# A minibinder for Peptoniphilus thiamine diphosphokinase

A phenylalanine on a strand of the target, thiamine diphosphokinase from Peptoniphilus, offers its aromatic ring amid charged neighbours. A 70-residue minibinder meets it with its second helix and a loop. All structures and outcomes here are computed predictions, not laboratory measurements.

Target sequence: MKKALLISGGRQVSKELIEKYLDRFIIIADGGARLLMKYGLRADILLGDLDSIGEEALTYIKEHEIEVKKFPAKKDFTDTELALSYLVDEEYKDIVILGALGTRLDHELANLMNLKKLYMKGIRAKIEDDYNEVIYVEEGFYDFEKTNKKYFSLINAGTSMNFTTKGLYYEVEDLEINSENPSRGVSNEMVGEKATIKINSGSAFIIQSRD

Starting binder: MTEEQREKLAEVIERIGRRRVEEAESGAQAASFRRFIEEAAEFARSPDAKPRQFPIRDPDGGDDVLEVLQ

Co-folded model of the target and the binder:
């Protein structure tokens, strides 16, 4: 299965987090070139315009043989969406997205909807930063390993959802979340090293987070 | 998926799930995870099942369910 890492132009993430995914195909969107240089990291493709890249960044790109791709500007597409479209067209089936959180709330919400779009195309995807990890799910069977992100939350992503949990501090069986109880699945925690989530119907964001 | 692909998916779920049950920290966790796997495998045999509904990871670092089916 083809695996990719997308680094977008939101809040900068730690070098340690990027290093978890260095064995992937790496595409950089927006202002990501500065982050590559800051951390001395490799990438395969930088999405951007050579005219807006400073001489230091251009030297780095040449020395590290990074391909710069310029896509035509599209009124309805962000740089993140253009990069994701490239990865979809190249048949990547597992995508980790960094730099998609922080700064503007409207960009964050749009990026969360990109997870749904990828899910609908049969692509495994997550958005991650140093404090958060987010996936989009529909009916199915999901298991999780404990991480350094203490909180475990389910957020209804549609009209309603129904789910069963095991291995969390607050366990539920066949619980419905709708507009009447939107925060019922928020700020749970894993009891041990493993948790299981069965989504019986509907759709959700599953978020692991920490302070 | 075809019926043959659904049966293969269910068999992979059961195989990976058995290894994860063996790693359980207690008998209660083992029983709970075994039931979860049995339900997943049963659903995988249904005509509505899709591979993305079963992202159950191989604990030994092997391929997960999605990679086995392509």
């Amino acid at each position: 299965m083809k695996k990719a890492l997308l680094i977008s132009g939101g809040r900068q993430v730690s070098k340690e987090l990027i290093e978890k995914y260095l064995d992937r195909f790496i595409i950089i969107a927006d202002g990501g070139a500065r982050l590559l240089m800051k951390y001395g990291l490799r990438a395969d493709i930088l999405l951007g315009d050579l005219d807006s890249i400073g001489e230091e960044a251009l030297t780095y790109i040449k020395e590290h043989e990074i391909e710069v791709k310029k896509f035509p500007a599209k009124k309805d597409f962000t740089d993140t969406e253009l990069a994701l479209s490239y990865l979809v067209d190249e048949e990547y089936k597992d995508i980790v997205i960094l730099g998609a959180l922080g700064t503007r709330l409207d960009h964050e919400l749009a990026n969360l909807m990109n997870l749904k779009k990828l899910y609908m195309k049969g692509i495994r995807a997550k958005i991650e930063d140093d404090y958060n990890e987010v996936i989009y799910v529909e009916e199915g069977f999901y298991d999780f390993e404990k991480t350094n992100k203490k909180y475990f939350s389910l957020i209804n992503a549609g009209t309603s959802m129904n789910f069963t949990t095991k291995g969390l501090y607050y366990e539920v069986e066949d619980l419905e979340i709708n507009s009447e109880n939107p925060s019922r699945g928020v700020s749970n925690e894993m009891v041990g090293e493993k948790a299981t989530i069965k989504i019986n119907s509907g759709s959700a964001f599953i978020i692991q987070s920490r302070d | 998926m075809t019926e043959e692909q659904r049966e293969k998916l269910a068999e992979v779920i059961e195989r990976i799930g058995r290894r994860r049950v063996e790693e359980a920290e207690s008998g209660a966790q083992a029983a709970s995870f075994r039931r979860f796997i049995e339900e997943a495998a049963e659903f995988a045999r249904s005509p509505d099942a899709k591979p993305r509904q079963f992202p159950i990871r191989d604990p030994d670092g092997g391929d997960d369910v999605l990679e086995v089916l392509q």

Each candidate is made from the incumbent, the best design so far, and compared with it. Replacements are always in the binder.

## F33N

Q: F33, in the binder's second helix, rests against target T196. Which direction does predicted affinity move with F33N?

A: Downward, so the starting design remains the incumbent. The candidate cannot be placed reliably on the target. Small, polar asparagine probably cannot supply the ring's packing.

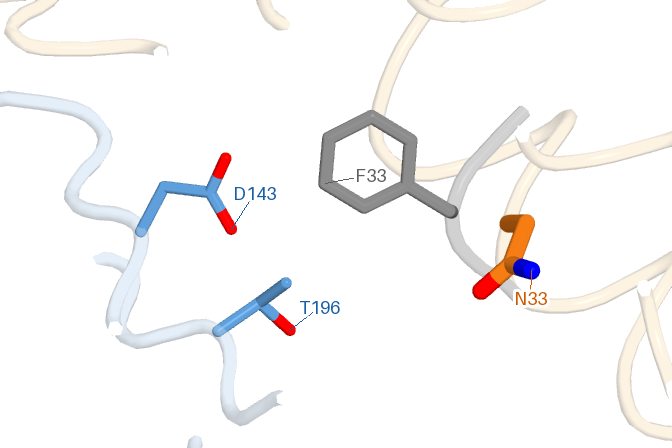
F33N near target D143 and T196, with the old side chain gray, the new one orange and target residues blue. Each close-up shows one of several predicted models, with close polar atoms joined by dashes; the description keeps to bonds found in a majority of the models.

## S32D

Q: Binder S32, in the same helix, grazes target K166. Does the S32D candidate lose predicted affinity?

A: No, it is preserved, and the incumbent stays. D32 packs against K166 but lies near target E171, while binder R35 nears K166. These like charges may offset the added contact.

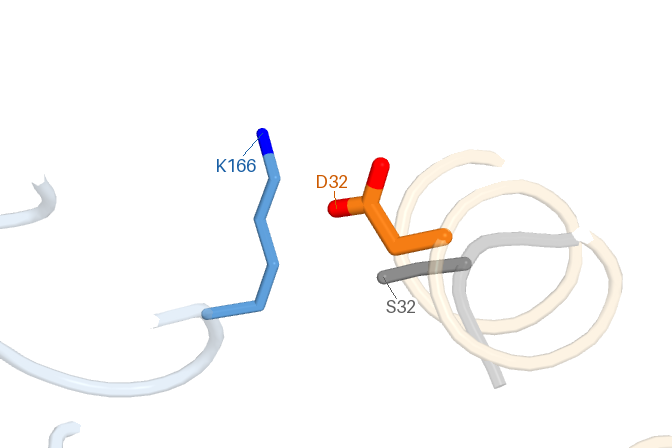
S32D beside target K166.

## I37Y

Q: Binder I37, in the second helix, has no steady target contact. Will I37Y let the binder engage the target more strongly?

A: Yes, more strongly in the prediction, and this candidate becomes the incumbent. Y37 packs against target D143 and hydrogen-bonds to it, while binder F33 and F36 gain contacts with target K194 and K198, respectively. Tyrosine's length and hydroxyl likely reach a partner that isoleucine cannot.

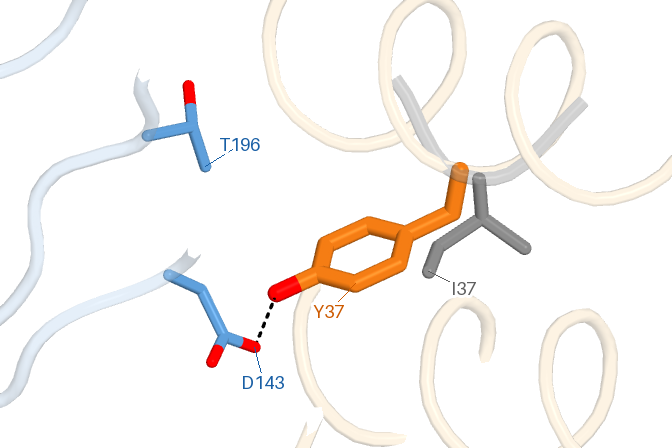
I37Y with target D143 and T196.

## A40N

Q: Binder A40, in the second helix, sits against target F141. Which way does modelled affinity move with A40N?

A: Downward, so alanine stays. No dependable bound arrangement emerges. The space beside the ring may be too tight or too nonpolar for an amide.

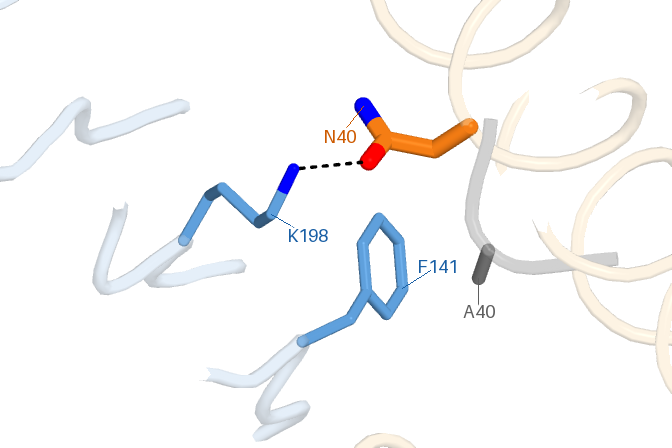
A40N with target F141 and K198.

## F54N

Q: Binder F54 contacts target F141 from the loop. Does the F54N candidate lose predicted affinity?

A: Yes, a great deal, and it is set aside. Its position on the target is uncertain, but losing the packing between two aromatic rings is a plausible cause.

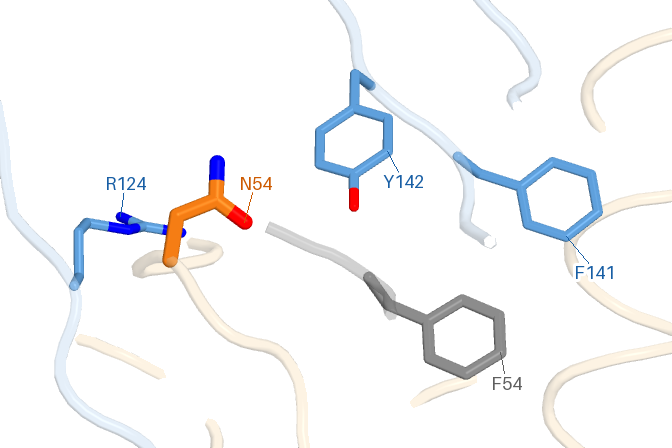
F54N laid onto the earlier design's pose, with target R124, F141 and Y142.

## D64M

Q: Binder loop residue D64 touches target M1 and forms a salt bridge with target R124. Will D64M strengthen predicted binding?

A: No, it is about as strong, and the incumbent stays. M64 finds no steady contact, and binder E67 stops packing against M1. Binder D63 takes up a salt bridge with R124, which may compensate.

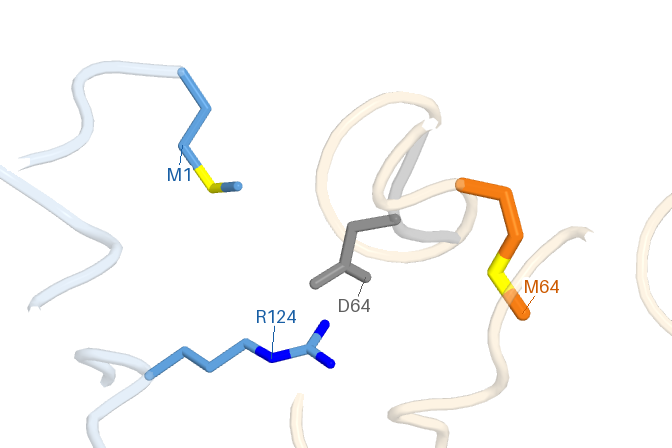
D64M with target M1 and R124.

## R20Q

Q: R20, in the binder's first helix, forms salt bridges with target D143 and E145 and lies against target K194. Where does computed affinity go with R20Q?

A: Nowhere; it stays put, as does the incumbent. Q20 keeps only the packing against K194. Relief from repulsion with that lysine may balance the lost bridges.

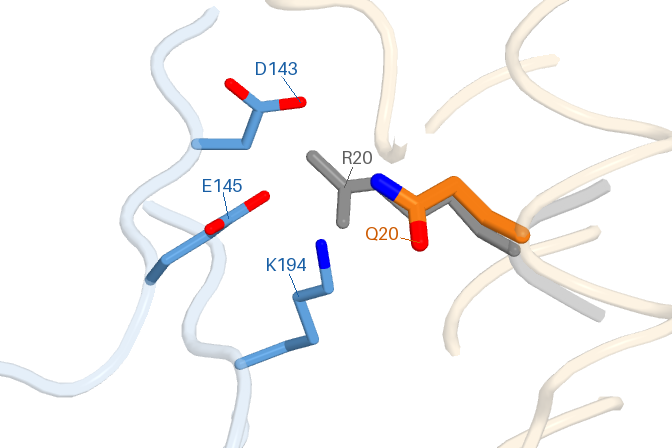
R20Q with target D143, E145 and K194.

## F36Y+D64N

Q: F36, in the binder's second helix, contacts target F141, Y142, T196 and K198, while binder D64 meets target M1 and R124. Does F36Y+D64N cost predicted affinity?

A: Yes, some is lost, and neither replacement is kept. Y36 hydrogen-bonds to the Y142 backbone but no longer packs against Y142 or K198, and binder Y37 loses its packing with target D143. N64 only brushes the target. The added hydroxyl may disturb the ring's fit, though this pair cannot separate the two effects.

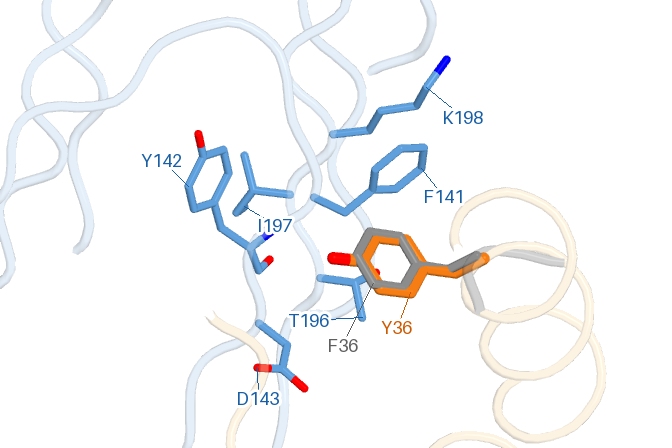
F36Y with target F141, Y142, D143, T196, I197 and K198.

## E39Q

Q: Binder E39, in the second helix, lies against target F141 and pairs with the charge of target K198. Will E39Q let the binder engage more strongly?

A: No, about as strongly by prediction, so E39 stays. Q39 keeps the F141 contact without the salt bridge, suggesting that the bridge adds little.

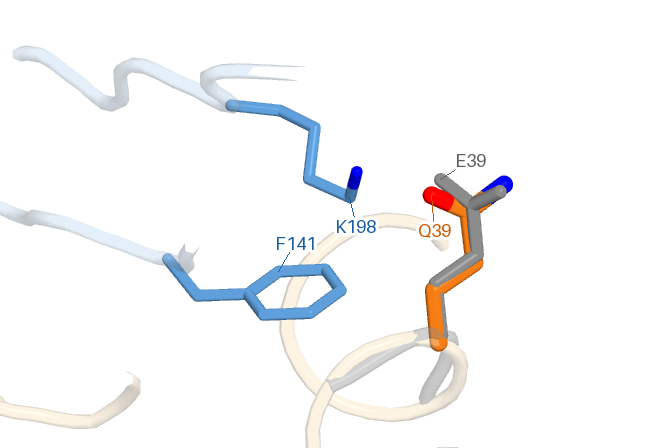
E39Q with target F141 and K198.

## R57N

Q: Binder loop residue R57 forms a salt bridge with target D94 and presses against the like-charged target R124. Which direction does predicted affinity move with R57N?

A: It holds level, and the incumbent stays. N57 hydrogen-bonds with target D143 through backbone and side chain. Losses elsewhere, including the salt bridge from binder E23 to target K194 and some packing by binder F36 and Y37, may cancel the benefit.

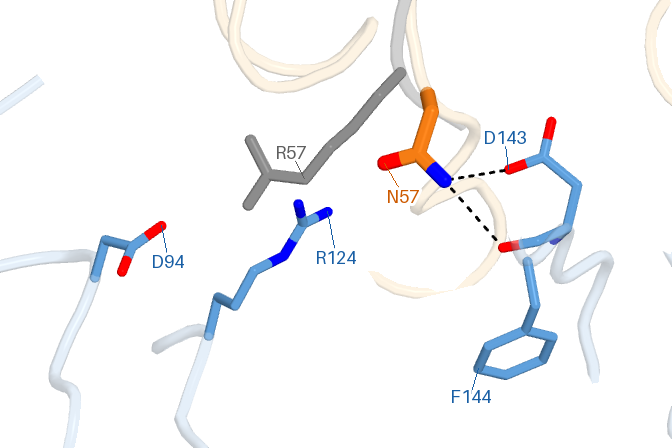
R57N with target D94, R124, D143 and F144.

## R57K

Q: R57K keeps the positive charge where binder R57 meets target D94 and R124. Does this candidate lose modelled affinity?

A: No, it is preserved, leaving the incumbent in place. K57 trades those contacts for a hydrogen bond from its backbone to target D143. Arginine's particular contacts appear dispensable.

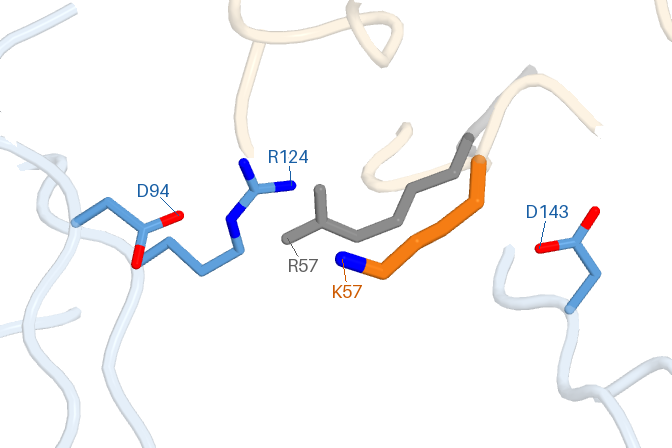
R57K with target D94, R124 and D143.

## F36L

Q: Binder F36 nestles among target F141, Y142, T196 and K198. Will F36L give stronger predicted engagement?

A: No, far weaker, and F36 stays. The candidate has no trustworthy placement. Leucine is also hydrophobic, so the ring's size and flat shape probably matter.

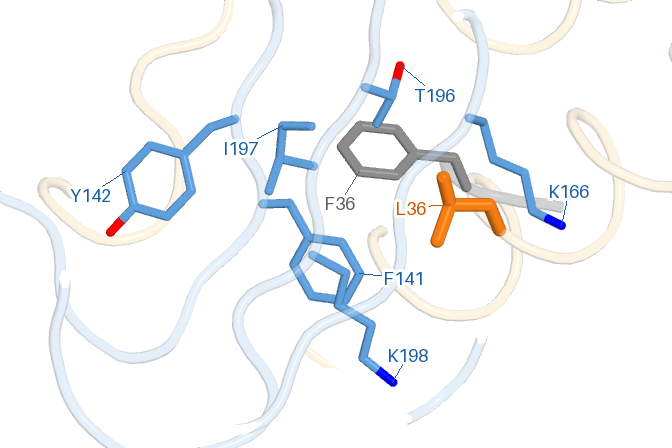
F36L with target F141, Y142, K166, T196, I197 and K198.

## D58S

Q: Binder loop residue D58 makes no lasting target contact. Which way does expected affinity move with D58S?

A: Nowhere, and the incumbent is unchanged. S58 makes no lasting contact either, consistent with a position outside the interface.

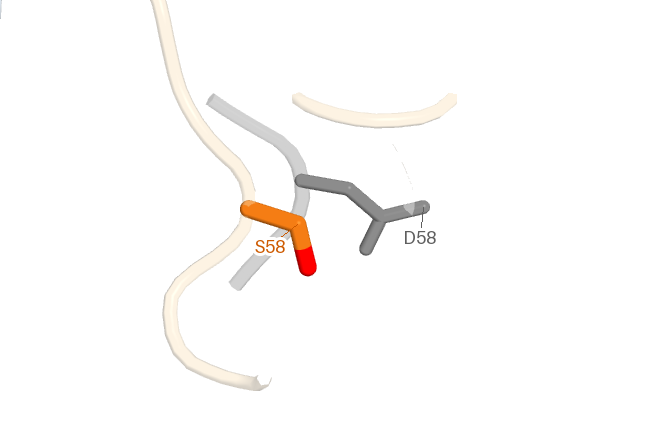
D58S, with no target residue close enough to draw.

## F33H+F36A

Q: Binder F33 touches target K194 and T196, and binder F36 touches target F141, Y142, T196 and K198. Does F33H+F36A lose predicted affinity?

A: Yes, heavily, so both phenylalanines stay. No reliable complex emerges. A more polar ring at 33 and a mere methyl at 36 likely strip much of the helix's nonpolar packing, though each replacement's share is unknown.

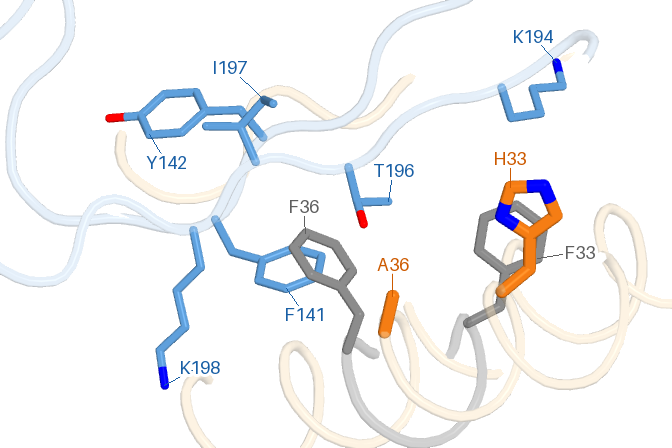
F33H+F36A with target F141, Y142, K194, T196, I197 and K198.

## P55I

Q: Binder loop residue P55 rests on target Y142. Will P55I let the binder engage more strongly?

A: Yes, far more strongly in the prediction, making this the incumbent, with I37Y retained. I55 packs against target R124 and Y142 and forms backbone-to-backbone hydrogen bonds with target F141 and D143. Binder F54 adds a backbone hydrogen bond to R124, and binder R57 a salt bridge with D143.

Proline lacks a backbone NH and restricts the chain's shape. Isoleucine supplies that donor and favors an extended chain, probably letting the loop pair with the target strand.

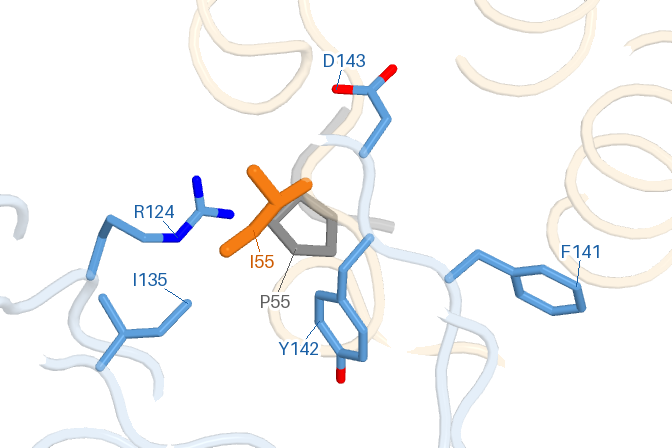
P55I with target R124, I135, F141, Y142 and D143.

## I56F+R57V

Q: In the binder loop, I56 touches target F141, while R57 now meets target D143 through packing, hydrogen bonds and a salt bridge. Which direction does predicted affinity move with I56F+R57V?

A: Upward, and both replacements join the incumbent. F56 packs against F141 and D143, while V57 keeps a backbone hydrogen bond to D143 and contacts target E145. Binder F36 also reaches target I197. A broader ring and a strand-favoring valine may improve the pairing, but neither can be credited alone.

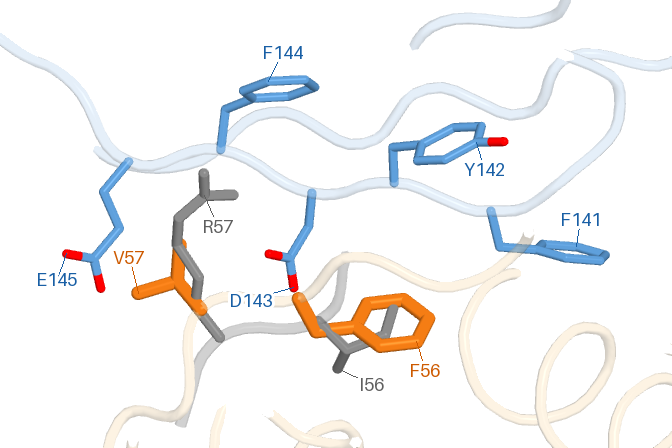
I56F+R57V with target F141, Y142, D143, F144 and E145.

## F36D

Q: Binder F36 now contacts target F141, Y142, T196, I197 and K198. Does the F36D candidate lose computed affinity?

A: Yes, by a wide margin, and it is dropped. D36 exchanges all that packing for a salt bridge with target K166, and binder F33 and Y37 lose contacts too. A charge pair apparently cannot replace a well-seated ring.

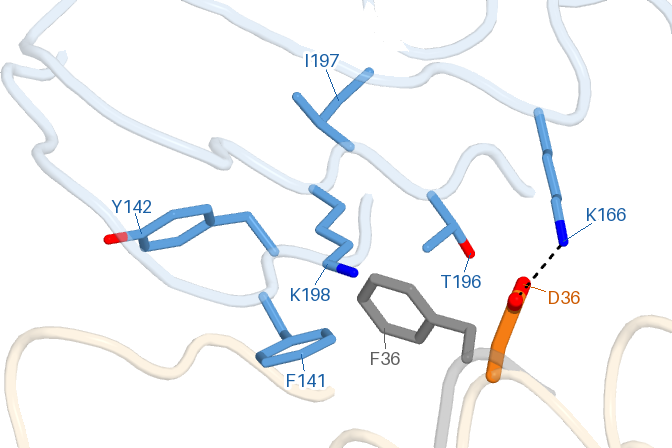
F36D with target F141, Y142, K166, T196, I197 and K198.

## E67Y

Q: E67, in the binder's third helix, lies against target M1 and hydrogen-bonds to its backbone. Will E67Y strengthen predicted binding?

A: No, it weakens it, so E67 stays. Y67 has no steady partner, and binder D64 also loses touch with M1. The bulky ring may be unable to reproduce glutamate's polar hold on the start of the target chain.

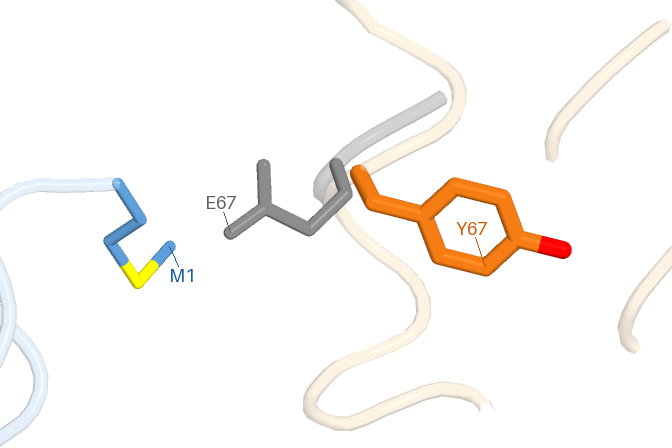
E67Y beside target M1.

## I37Y+P55I+I56F+R57V

The best design overall carries these four replacements and is predicted to bind far better than the start, with a confidently modelled interface.

Final binder: MTEEQREKLAEVIERIGRRRVEEAESGAQAASFRRFYEEAAEFARSPDAKPRQFIFVDPDGGDDVLEVLQ

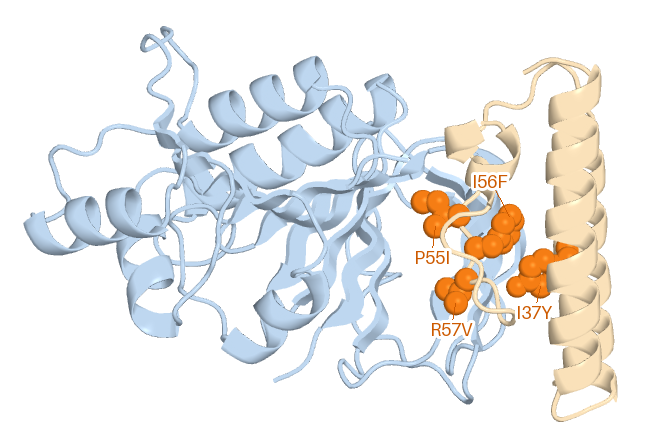
The whole final complex, with the target pale blue, the binder pale orange and side chains that differ from the start as orange spheres.

## What this target wants

The predictions favor nonpolar packing around target F141, Y142 and T196, supplied by phenylalanines at binder positions 33, 36 and 54 and a small alanine at 40. Tyrosine at binder 37 extends this surface with a hydrogen bond to target D143.

They also favor a binder loop that pairs its backbone with target F141 and D143, with isoleucine at 55 and the combination of phenylalanine at 56 and valine at 57. Glutamate is preferred to tyrosine at binder 67, whereas the single charge changes tried at 20, 32, 39, 57, 58 and 64 make little predicted difference.

In the binder, the predictions argue against proline at 55, asparagine at 33, 40 or 54, and giving up the ring at 36, even for another hydrophobic side chain or a new salt bridge.